# Interface substitutions in a minibinder against the methyltransferase RsmD

The starting design is a 77-residue minibinder that lays two helices against the 16S rRNA (guanine(966)-N(2))-methyltransferase RsmD from Desulfuromonadales. All structures and outcomes described here come from computational prediction of the interface, not from measurement.

Target sequence: MVIARQEIDVRIISGTARGTRLLSPGDISVRPTPDRVREAIFSIIFSRLGPLHGCKVLDLFSGTGAMALEALSRGATRAWLVDSGEEAGRIIPTNIENCHCGDRATLIRREAPAALGRLANDAPYDLIFMDPPYGRGLIPPILAAIDQLQLLAKAGLLVAESGLTDQVPDAVGRLDCLERRRYGTTNIHLFTPTIPKGQ

Starting design: SDNEGLTPEERAEKIAFIKDMIKIYGIAATTFFKKGVKKAANSNGSADDKEDIKKYLAYAAKYAKLYIEDKKKLAAQ

Here is the predicted structure of the unmutated complex.
């Protein structure tokens, strides 16, 4: 009998790994971004960045790795996946292997705040995902750290996922919120850097 | 104490997490404070500007408070 049926409910939508099923947490109450919401997010990404060839991707609070692995499948050059969870540490390596992207994906098993300084060594990133636990007020301080460390490329895009009641500011340092979208009980916030004049 | 029932490894992880949160709360407090001050310095006194300044300083105060709270948690370890 297959006990872990929930491990096949997340799938790569497009690109070289299209159709690949991703392991997800078993009977733990976890809400991965639905396939339809991930598809909508990547449609917006394409409209703003175009093809992902040459892009460096950072996936904070990676979970199953779905966002980063989708980006790699769609042509991104390299991705860093950050998650400190024991389950994610077990799941993400298998999902990387199943997507055949082991040479382009790096798992960092650390809390996102702890990882940011190390991540500066490979900055800037063209595409940053962050999906922290809802209701914990983590988005603004992590955005501030990303801004201070200049992790986001000048033409880059940051996609933050929040619950409906999370407060996400219109601007954090030099990062401006371009757009907000609601999908069911989830808000998506798109940030890009402003380019200072005369610097 | 807050550490009752933790292994030494679990306690070390808790301390490291508190330190990391202190760091990013401090960055946030400073970032929002600078934003509020810069907006005030460039303001024409409009209601929109006053509201924006209030929001940035409220964020700064929130994360300054969380910074202080976590400093106290760390000192209690």
């Amino acid at each position: 009998m297959v006990i872990a049926r929930q491990e096949i409910d997340v799938r790569i939508i497009s690109g070289t790994a299209r159709g690949t099923r991703l392991l997800s947490p078993g009977d733990i109450s976890v809400r991965p971004t639905p396939d339809r919401v991930r598809e909508a997010i990547f449609s917006i990404i394409f409209s703003r960045l175009g093809p992902l060839h040459g892009c460096k991707v950072l996936d904070l609070f990676s979970g199953t790795g779905a966002m980063a692995l989708e980006a790699l499948s769609r042509g991104a050059t390299r991705a860093w996946l950050v998650d400190s969870g024991e389950e994610a540490g077990r799941i993400i390596p298998t999902n990387i292997e199943n997507c055949h992207c082991g040479d382009r994906a790096t798992l960092i098993r650390r809390e996102a705040p702890a990882a940011l300084g190390r991540l500066a060594n490979d900055a800037p990133y063209d595409l940053i995902f962050m999906d922290p636990p809802y209701g914990r007020g983590l988005i603004p301080p992590i955005l501030a750290a990303i801004d201070q460390l200049q992790l986001l490329a000048k033409a880059g895009l940051l996609v933050a996922e929040s619950g409906l009641t999370d407060q996400v500011p219109d601007a954090v340092g030099r990062l401006d919120c371009l757009e907000r979208r609601r999908y069911g009980t989830t808000n998506i916030h798109l940030f890009t850097p402003t380019i200072p004049k005369g610097q | 104490s807050d550490n009752e029932g933790l292994t030494p490894e679990e306690r070390a992880e808790k301390i490291a997490f508190i330190k990391d949160m202190i760091k990013i709360y401090g960055i946030a407090a400073t970032t929002f404070f600078k934003k509020g001050v810069k907006k005030a310095a460039n303001s024409n006194g409009s209601a929109d500007d006053k509201e924006d300044i209030k929001k940035y300083l409220a964020y700064a105060a929130k994360y300054a408070k969380l910074y202080i709270e976590d400093k106290k948690k760390l000192a209690a370890q």

Binder helix 1 runs across a largely nonpolar surface rich in proline and alanine. Its F17, D20 and M21 lie by target E111, P113 and A114, while I24, Y25, I27 and A28 cover the area around target P141, A144 and A145. Binder T31, F32 and K35 reach the target loop spanning P169 to G173. From helix 2, Y59 meets target P169 and Y63 sits by target G137, P140 and P141.

Each mutant is made from, and compared with, the incumbent, meaning the best design so far. In a substitution, the residue named is always the binder's.

## 1. I27→M

Binder I27 packs against A144, A145 and Q148 on a target helix. Methionine in its place ranks far worse, and no reliable bound arrangement is predicted. Both residues are hydrophobic, so the shallow patch may need the compact, branched shape of isoleucine more than a long, flexible chain.

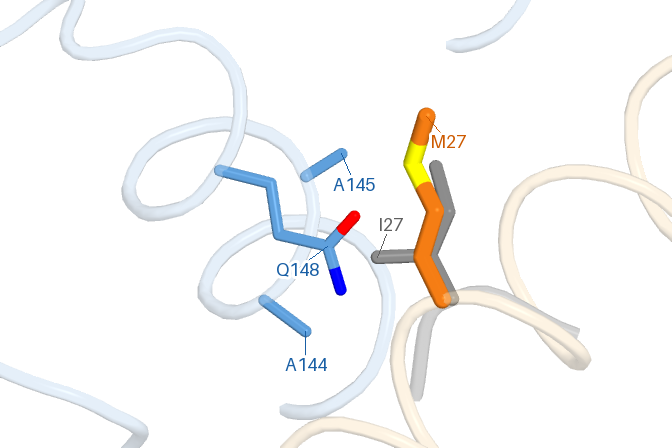
I27→M beside target A144, A145 and Q148, with the old side chain in gray, the new one in orange and target residues in blue. Throughout, dashed lines are the polar contacts of just the one model drawn; a bond that most other predictions lack is treated as absent in the text.

## 2. D20→F

Binder D20 rests on target P113 and A114. With phenylalanine there, computed binding drops sharply and the placement of the binder becomes uncertain. Although these neighbors are nonpolar, there is probably too little room for an aromatic ring.

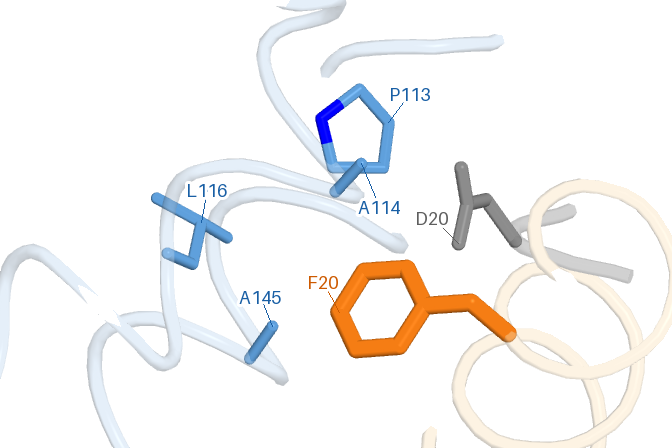
D20→F with target P113, A114, L116 and A145.

## 3. Y25→F

This substitution removes the hydroxyl from binder Y25, which lies against target P141. The mutant underperforms badly in silico and yields no dependable model of the complex. The tyrosine has no evident hydrogen bond to the target, so its contacts do not explain the loss.

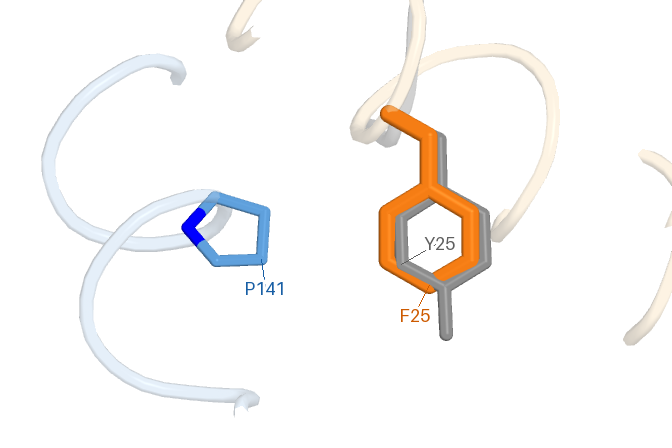
Y25→F next to target P141.

## 4. A28→H and Y59→L

Binder A28 touches target P141, and binder Y59 leans on target P169. Together, the substitutions are expected to reduce affinity greatly, leaving the binding mode unresolved. Histidine may crowd a space suited to a methyl group, or leucine may cover the proline less well than a flat ring. Their effects cannot be separated.

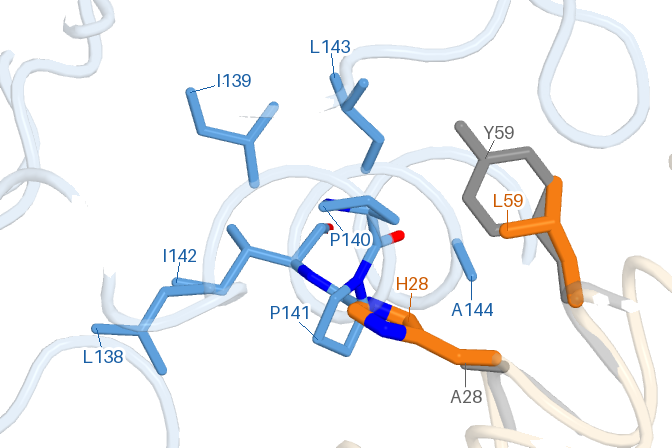
A28→H and Y59→L overlaid on the incumbent's pose, with target residues L138 through A144.

## 5. F17→Y and Y63→L

Binder F17 contacts target E111. Binder Y63 hydrogen-bonds to the backbone of target G137 and packs against P140 and P141. The double mutant ranks far below the incumbent and cannot be placed on the target with confidence. Leucine offers neither the ring nor the hydroxyl of Y63, a plausible cause, though the hydroxyl added at position 17 could also contribute.

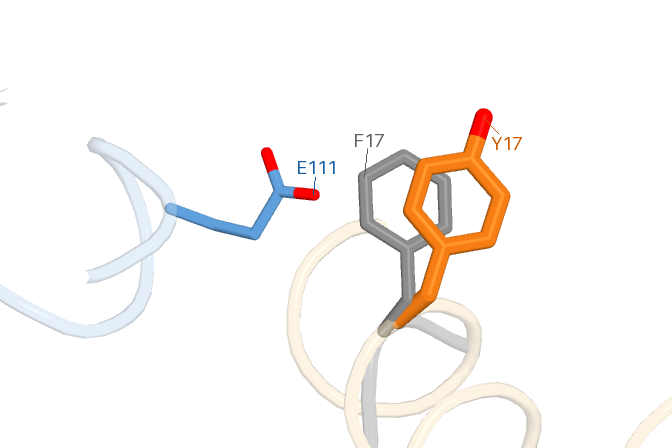
F17→Y beside target E111, superposed on the incumbent's pose.

## 6. F17→Q and Y63→F

Here a polar amide replaces the ring by target E111, and position 63 keeps the ring that meets target P140 and P141 but gives up the hydroxyl directed at G137. Computed binding goes down steeply, with no credible pose. The result is consistent with a need for that hydrogen bond, but the glutamine could equally be responsible.

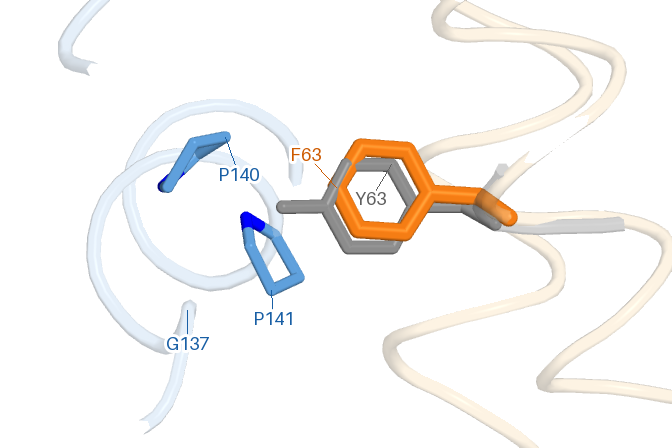
Y63→F superposed on the incumbent's pose, with target G137, P140 and P141.

## 7. F32→H

Binder F32 lies among target P140, P169 and V172, linking a helix to the neighboring loop. Histidine ranks much worse, and the prediction no longer settles on a complex. Its smaller, polar ring is probably a poor match for these hydrocarbon side chains.

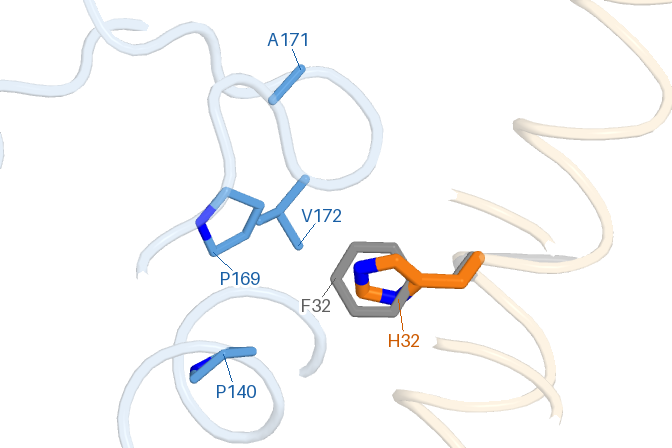
F32→H overlaid on the incumbent's pose among target P140, P169, A171 and V172.

## 8. I27→M and Y63→F

This mutant alters both the isoleucine on target A144, A145 and Q148 and the tyrosine bonded to target G137. It underperforms by a wide margin in silico and has no trustworthy bound structure. Because I27→M alone has the same effect, the result says little about Y63→F.

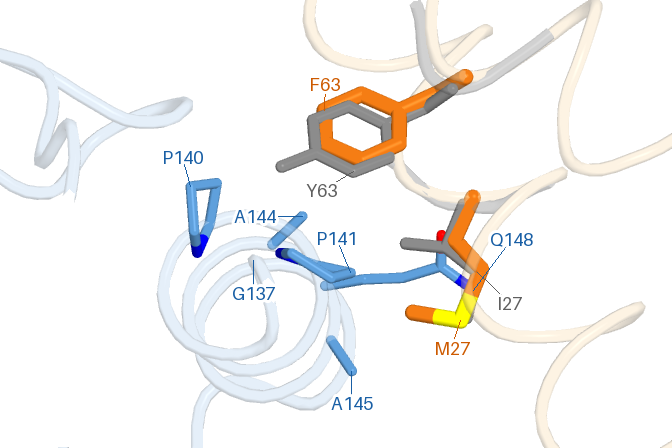
I27→M and Y63→F on the incumbent's pose, with target G137, P140, P141, A144, A145 and Q148.

## 9. I27→L

Leucine has the same size as the isoleucine packed on target A144, A145 and Q148, but branches one carbon farther from the backbone. The substitution is expected to reduce affinity, though less severely than methionine. L27 still touches the same target residues. The difference probably lies in how closely each shape fits, since the partners are unchanged.

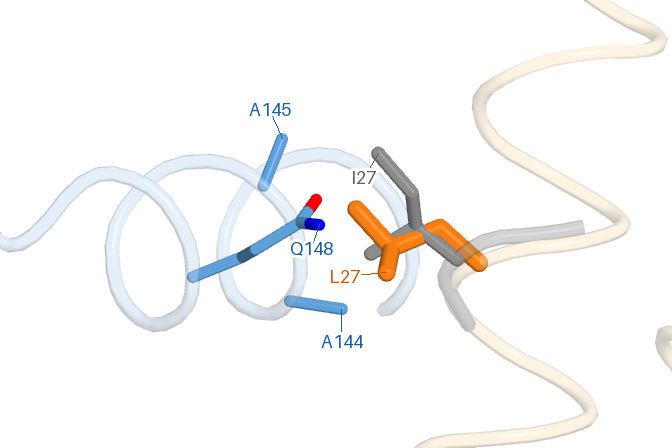
I27→L against target A144, A145 and Q148.

## 10. F32→Q

Glutamine replaces the binder ring nestled between target P140, P169 and V172. Computed binding falls a long way, and the binder's position is poorly defined. As with histidine, the likely cost is trading a broad nonpolar face for a polar group in hydrophobic surroundings.

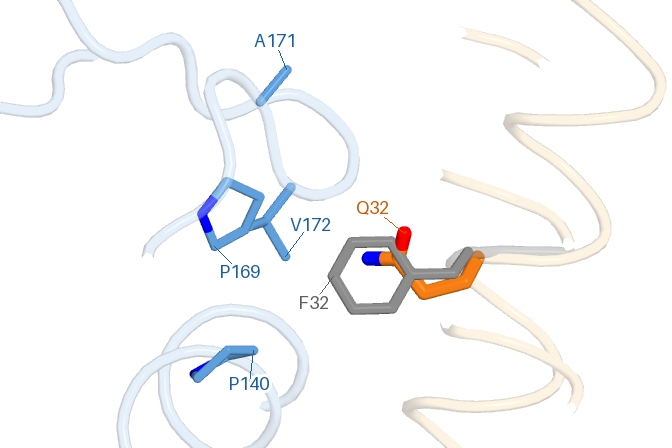
F32→Q laid onto the incumbent's pose, with target P140, P169, A171 and V172.

## 11. K35→H

Binder K35, on helix 1, donates a hydrogen bond to the backbone of target G173. The histidine mutant ranks better and becomes the incumbent.

H35 loses that bond and only grazes target A171. The gains appear on helix 2, where binder Y56 now packs against target P169 and hydrogen-bonds to the backbone of D170 and A171. The shorter side chain may let this loop settle against helix 2, which would make the benefit indirect.

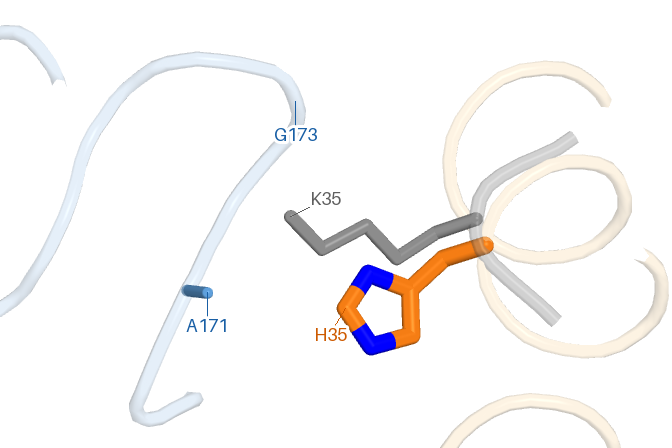
K35→H near target A171 and G173.

## 12. F32→L

On the incumbent carrying H35, leucine replaces the phenylalanine that contacts target P140, P169 and V172. A large reduction in affinity is predicted, and no convincing complex emerges. Taken with histidine and glutamine, this suggests that the site needs the size and flat shape of the phenyl ring as well as its nonpolar character.

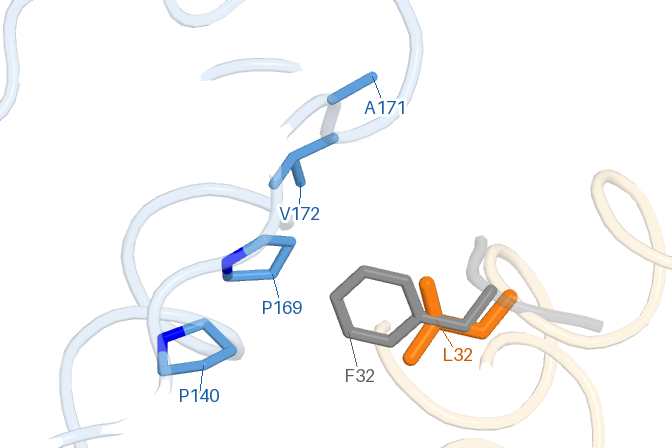
F32→L superposed on the incumbent's pose near target P140, P169, A171 and V172.

## 13. K55→S

In the incumbent, K55 on binder helix 2 forms a salt bridge with target D170. Serine here ranks far worse and leaves the binding geometry in doubt. It has neither the charge nor the reach to pair with the aspartate, so the salt bridge probably helps hold helix 2 to the loop.

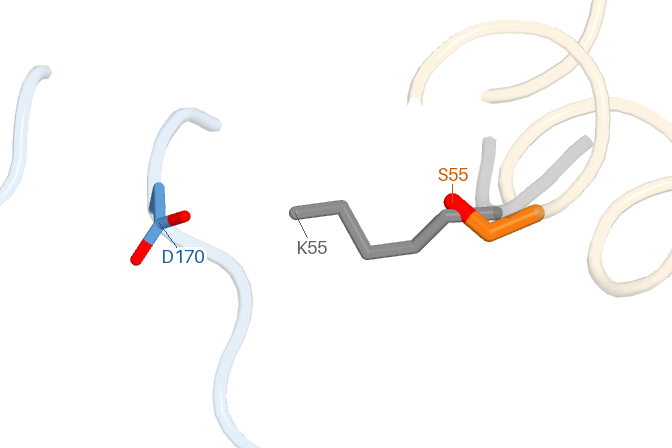
K55→S overlaid on the incumbent's pose, with target D170.

## 14. K23→F and Y56→F

Binder K23 has no persistent contact with the target, while binder Y56 packs on target P169 and bonds to the backbone of D170 and A171. The mutant strongly underperforms the incumbent in silico.

F23 likewise makes no lasting contact. F56 touches only target A171, without the hydrogen bonds, and the salt bridge from binder K55 to target D170 also disappears. The missing hydroxyl is the more likely cause, although an effect of F23 cannot be excluded.

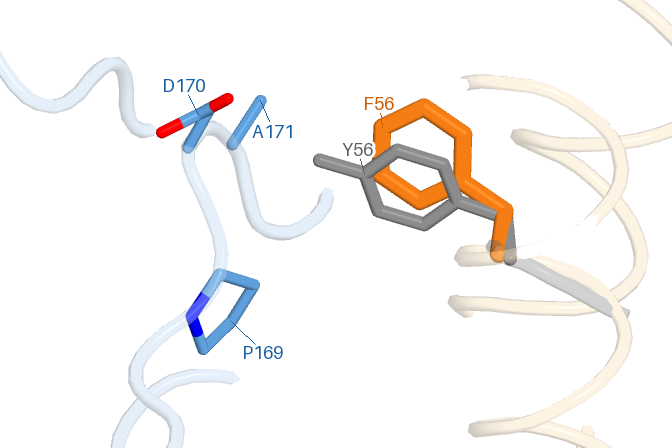
Y56→F beside target P169, D170 and A171.

## 15. I27→Q

A polar side chain replaces the isoleucine covering target A144, A145 and Q148. Computed binding goes down substantially.

Q27 keeps contact with target Q148 but leaves the alanines. Elsewhere, binder T31 loses target V172, while binder Y56 gains packing against target A171. An unbranched amide seems ill suited to the alanine methyl groups, in keeping with the preference for a compact, branched hydrophobe at this position.

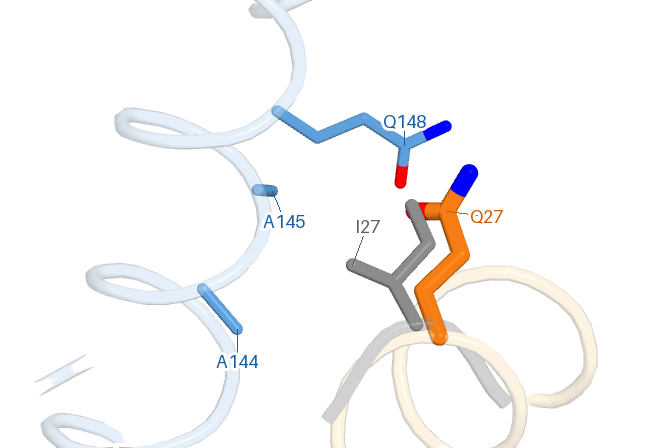
I27→Q with target A144, A145 and Q148.

## 16. Y63→G

Glycine removes the whole side chain that bonds to target G137 and covers P140 and P141. The mutant ranks much lower, with no well-defined pose. Made alone, this substitution points to the importance of Y63, but does not distinguish among loss of the ring, loss of the hydroxyl and the tendency of glycine to destabilize a helix.

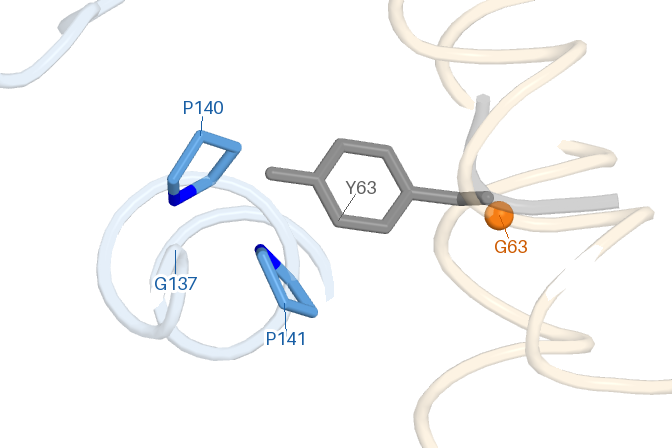
Y63→G near target G137, P140 and P141.

## 17. F17→L and D20→A

Binder F17 contacts target E111, and binder D20, a helical turn away, lies on target P113 and A114. The pair of substitutions is expected to enhance affinity greatly, and this mutant takes over as the incumbent.

L17 keeps the contact with target E111 and also reaches P113, while A20 retains the partners of the aspartate. Alanine may help by removing a charge from a nonpolar patch without the bulk of phenylalanine, and leucine may fit more snugly by the proline. Neither substitution is tested alone, so the gain belongs to the pair.

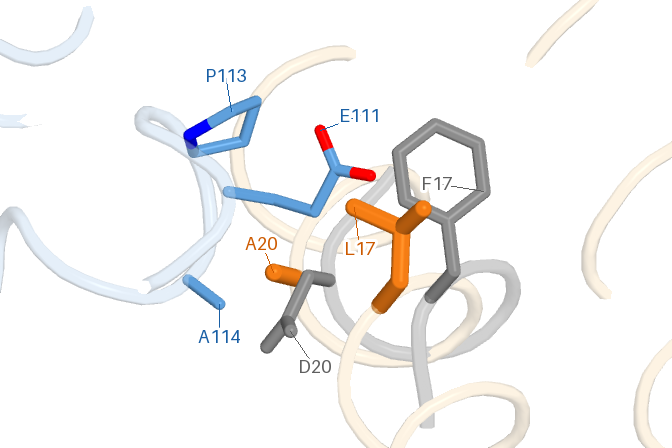
F17→L and D20→A with target E111, P113 and A114.

## 18. I24→A

In the incumbent, binder I24 spans target P113, P141 and A145. Shortening it to alanine sends computed binding far down, and no reliable pose remains. A methyl group probably cannot bridge these residues, leaving a gap in the middle of the hydrophobic interface.

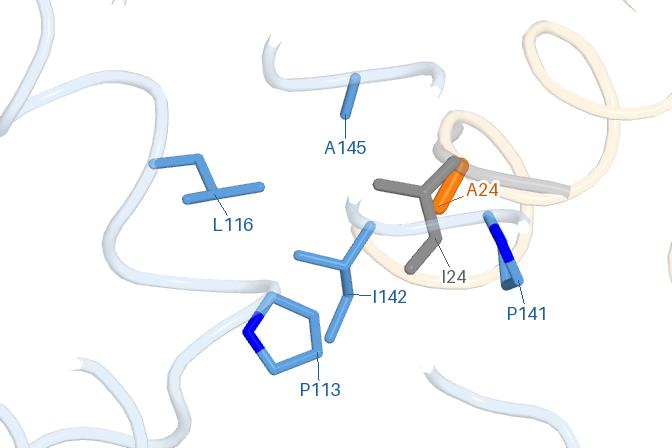
I24→A laid onto the incumbent's pose, with target P113, L116, P141, I142 and A145.

## The final design and what the target favors

The best design overall is mutant 17, which carries F17→L, D20→A and K35→H. It ranks far better than the starting design, and its interface is predicted with confidence.

Final design: SDNEGLTPEERAEKIALIKAMIKIYGIAATTFFKHGVKKAANSNGSADDKEDIKKYLAYAAKYAKLYIEDKKKLAAQ

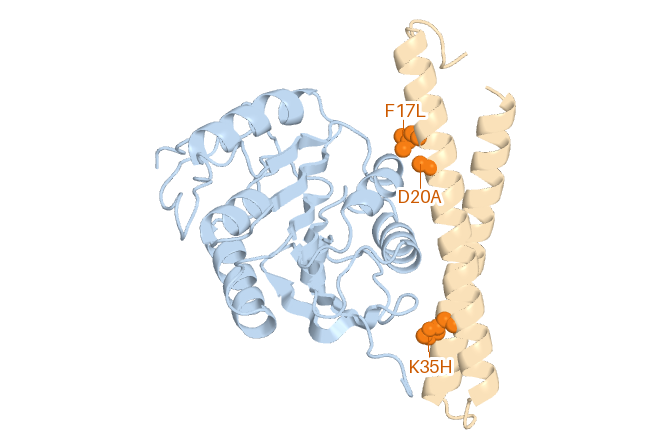
The final complex, with the target in pale blue, the binder in pale orange and the side chains that differ from the start as orange spheres.

The predictions favor a closely fitted hydrophobic face on binder helix 1. Isoleucine at 24 bridges target P113, P141 and A145, isoleucine at 27 covers A144 and A145, and phenylalanine at 32 sits among P140, P169 and V172. By target P113, leucine at 17 and alanine at 20 are favored as a pair. Tyrosine is preferred to phenylalanine at 25, for reasons the contacts leave open.

On helix 2, the predictions favor side chains that combine packing with polar contacts to the target's loops: tyrosine at 63 for the backbone of G137, lysine at 55 for D170, and probably tyrosine at 56 for the backbone of D170 and A171. Histidine at 35 is preferred to lysine and accompanies the engagement of Y56. Binder A28 and Y59 are best retained, although they are tested only together.

The changes to avoid, by these predictions, are a bulky ring at 20, truncation at 24 or 63, polar side chains at 27 or 32, and removal of the charge at 55. Even the conservative replacements tried at 25, 27 and 32 are disfavored, which suggests that this surface is sensitive to exact side-chain shape as well as hydrophobicity.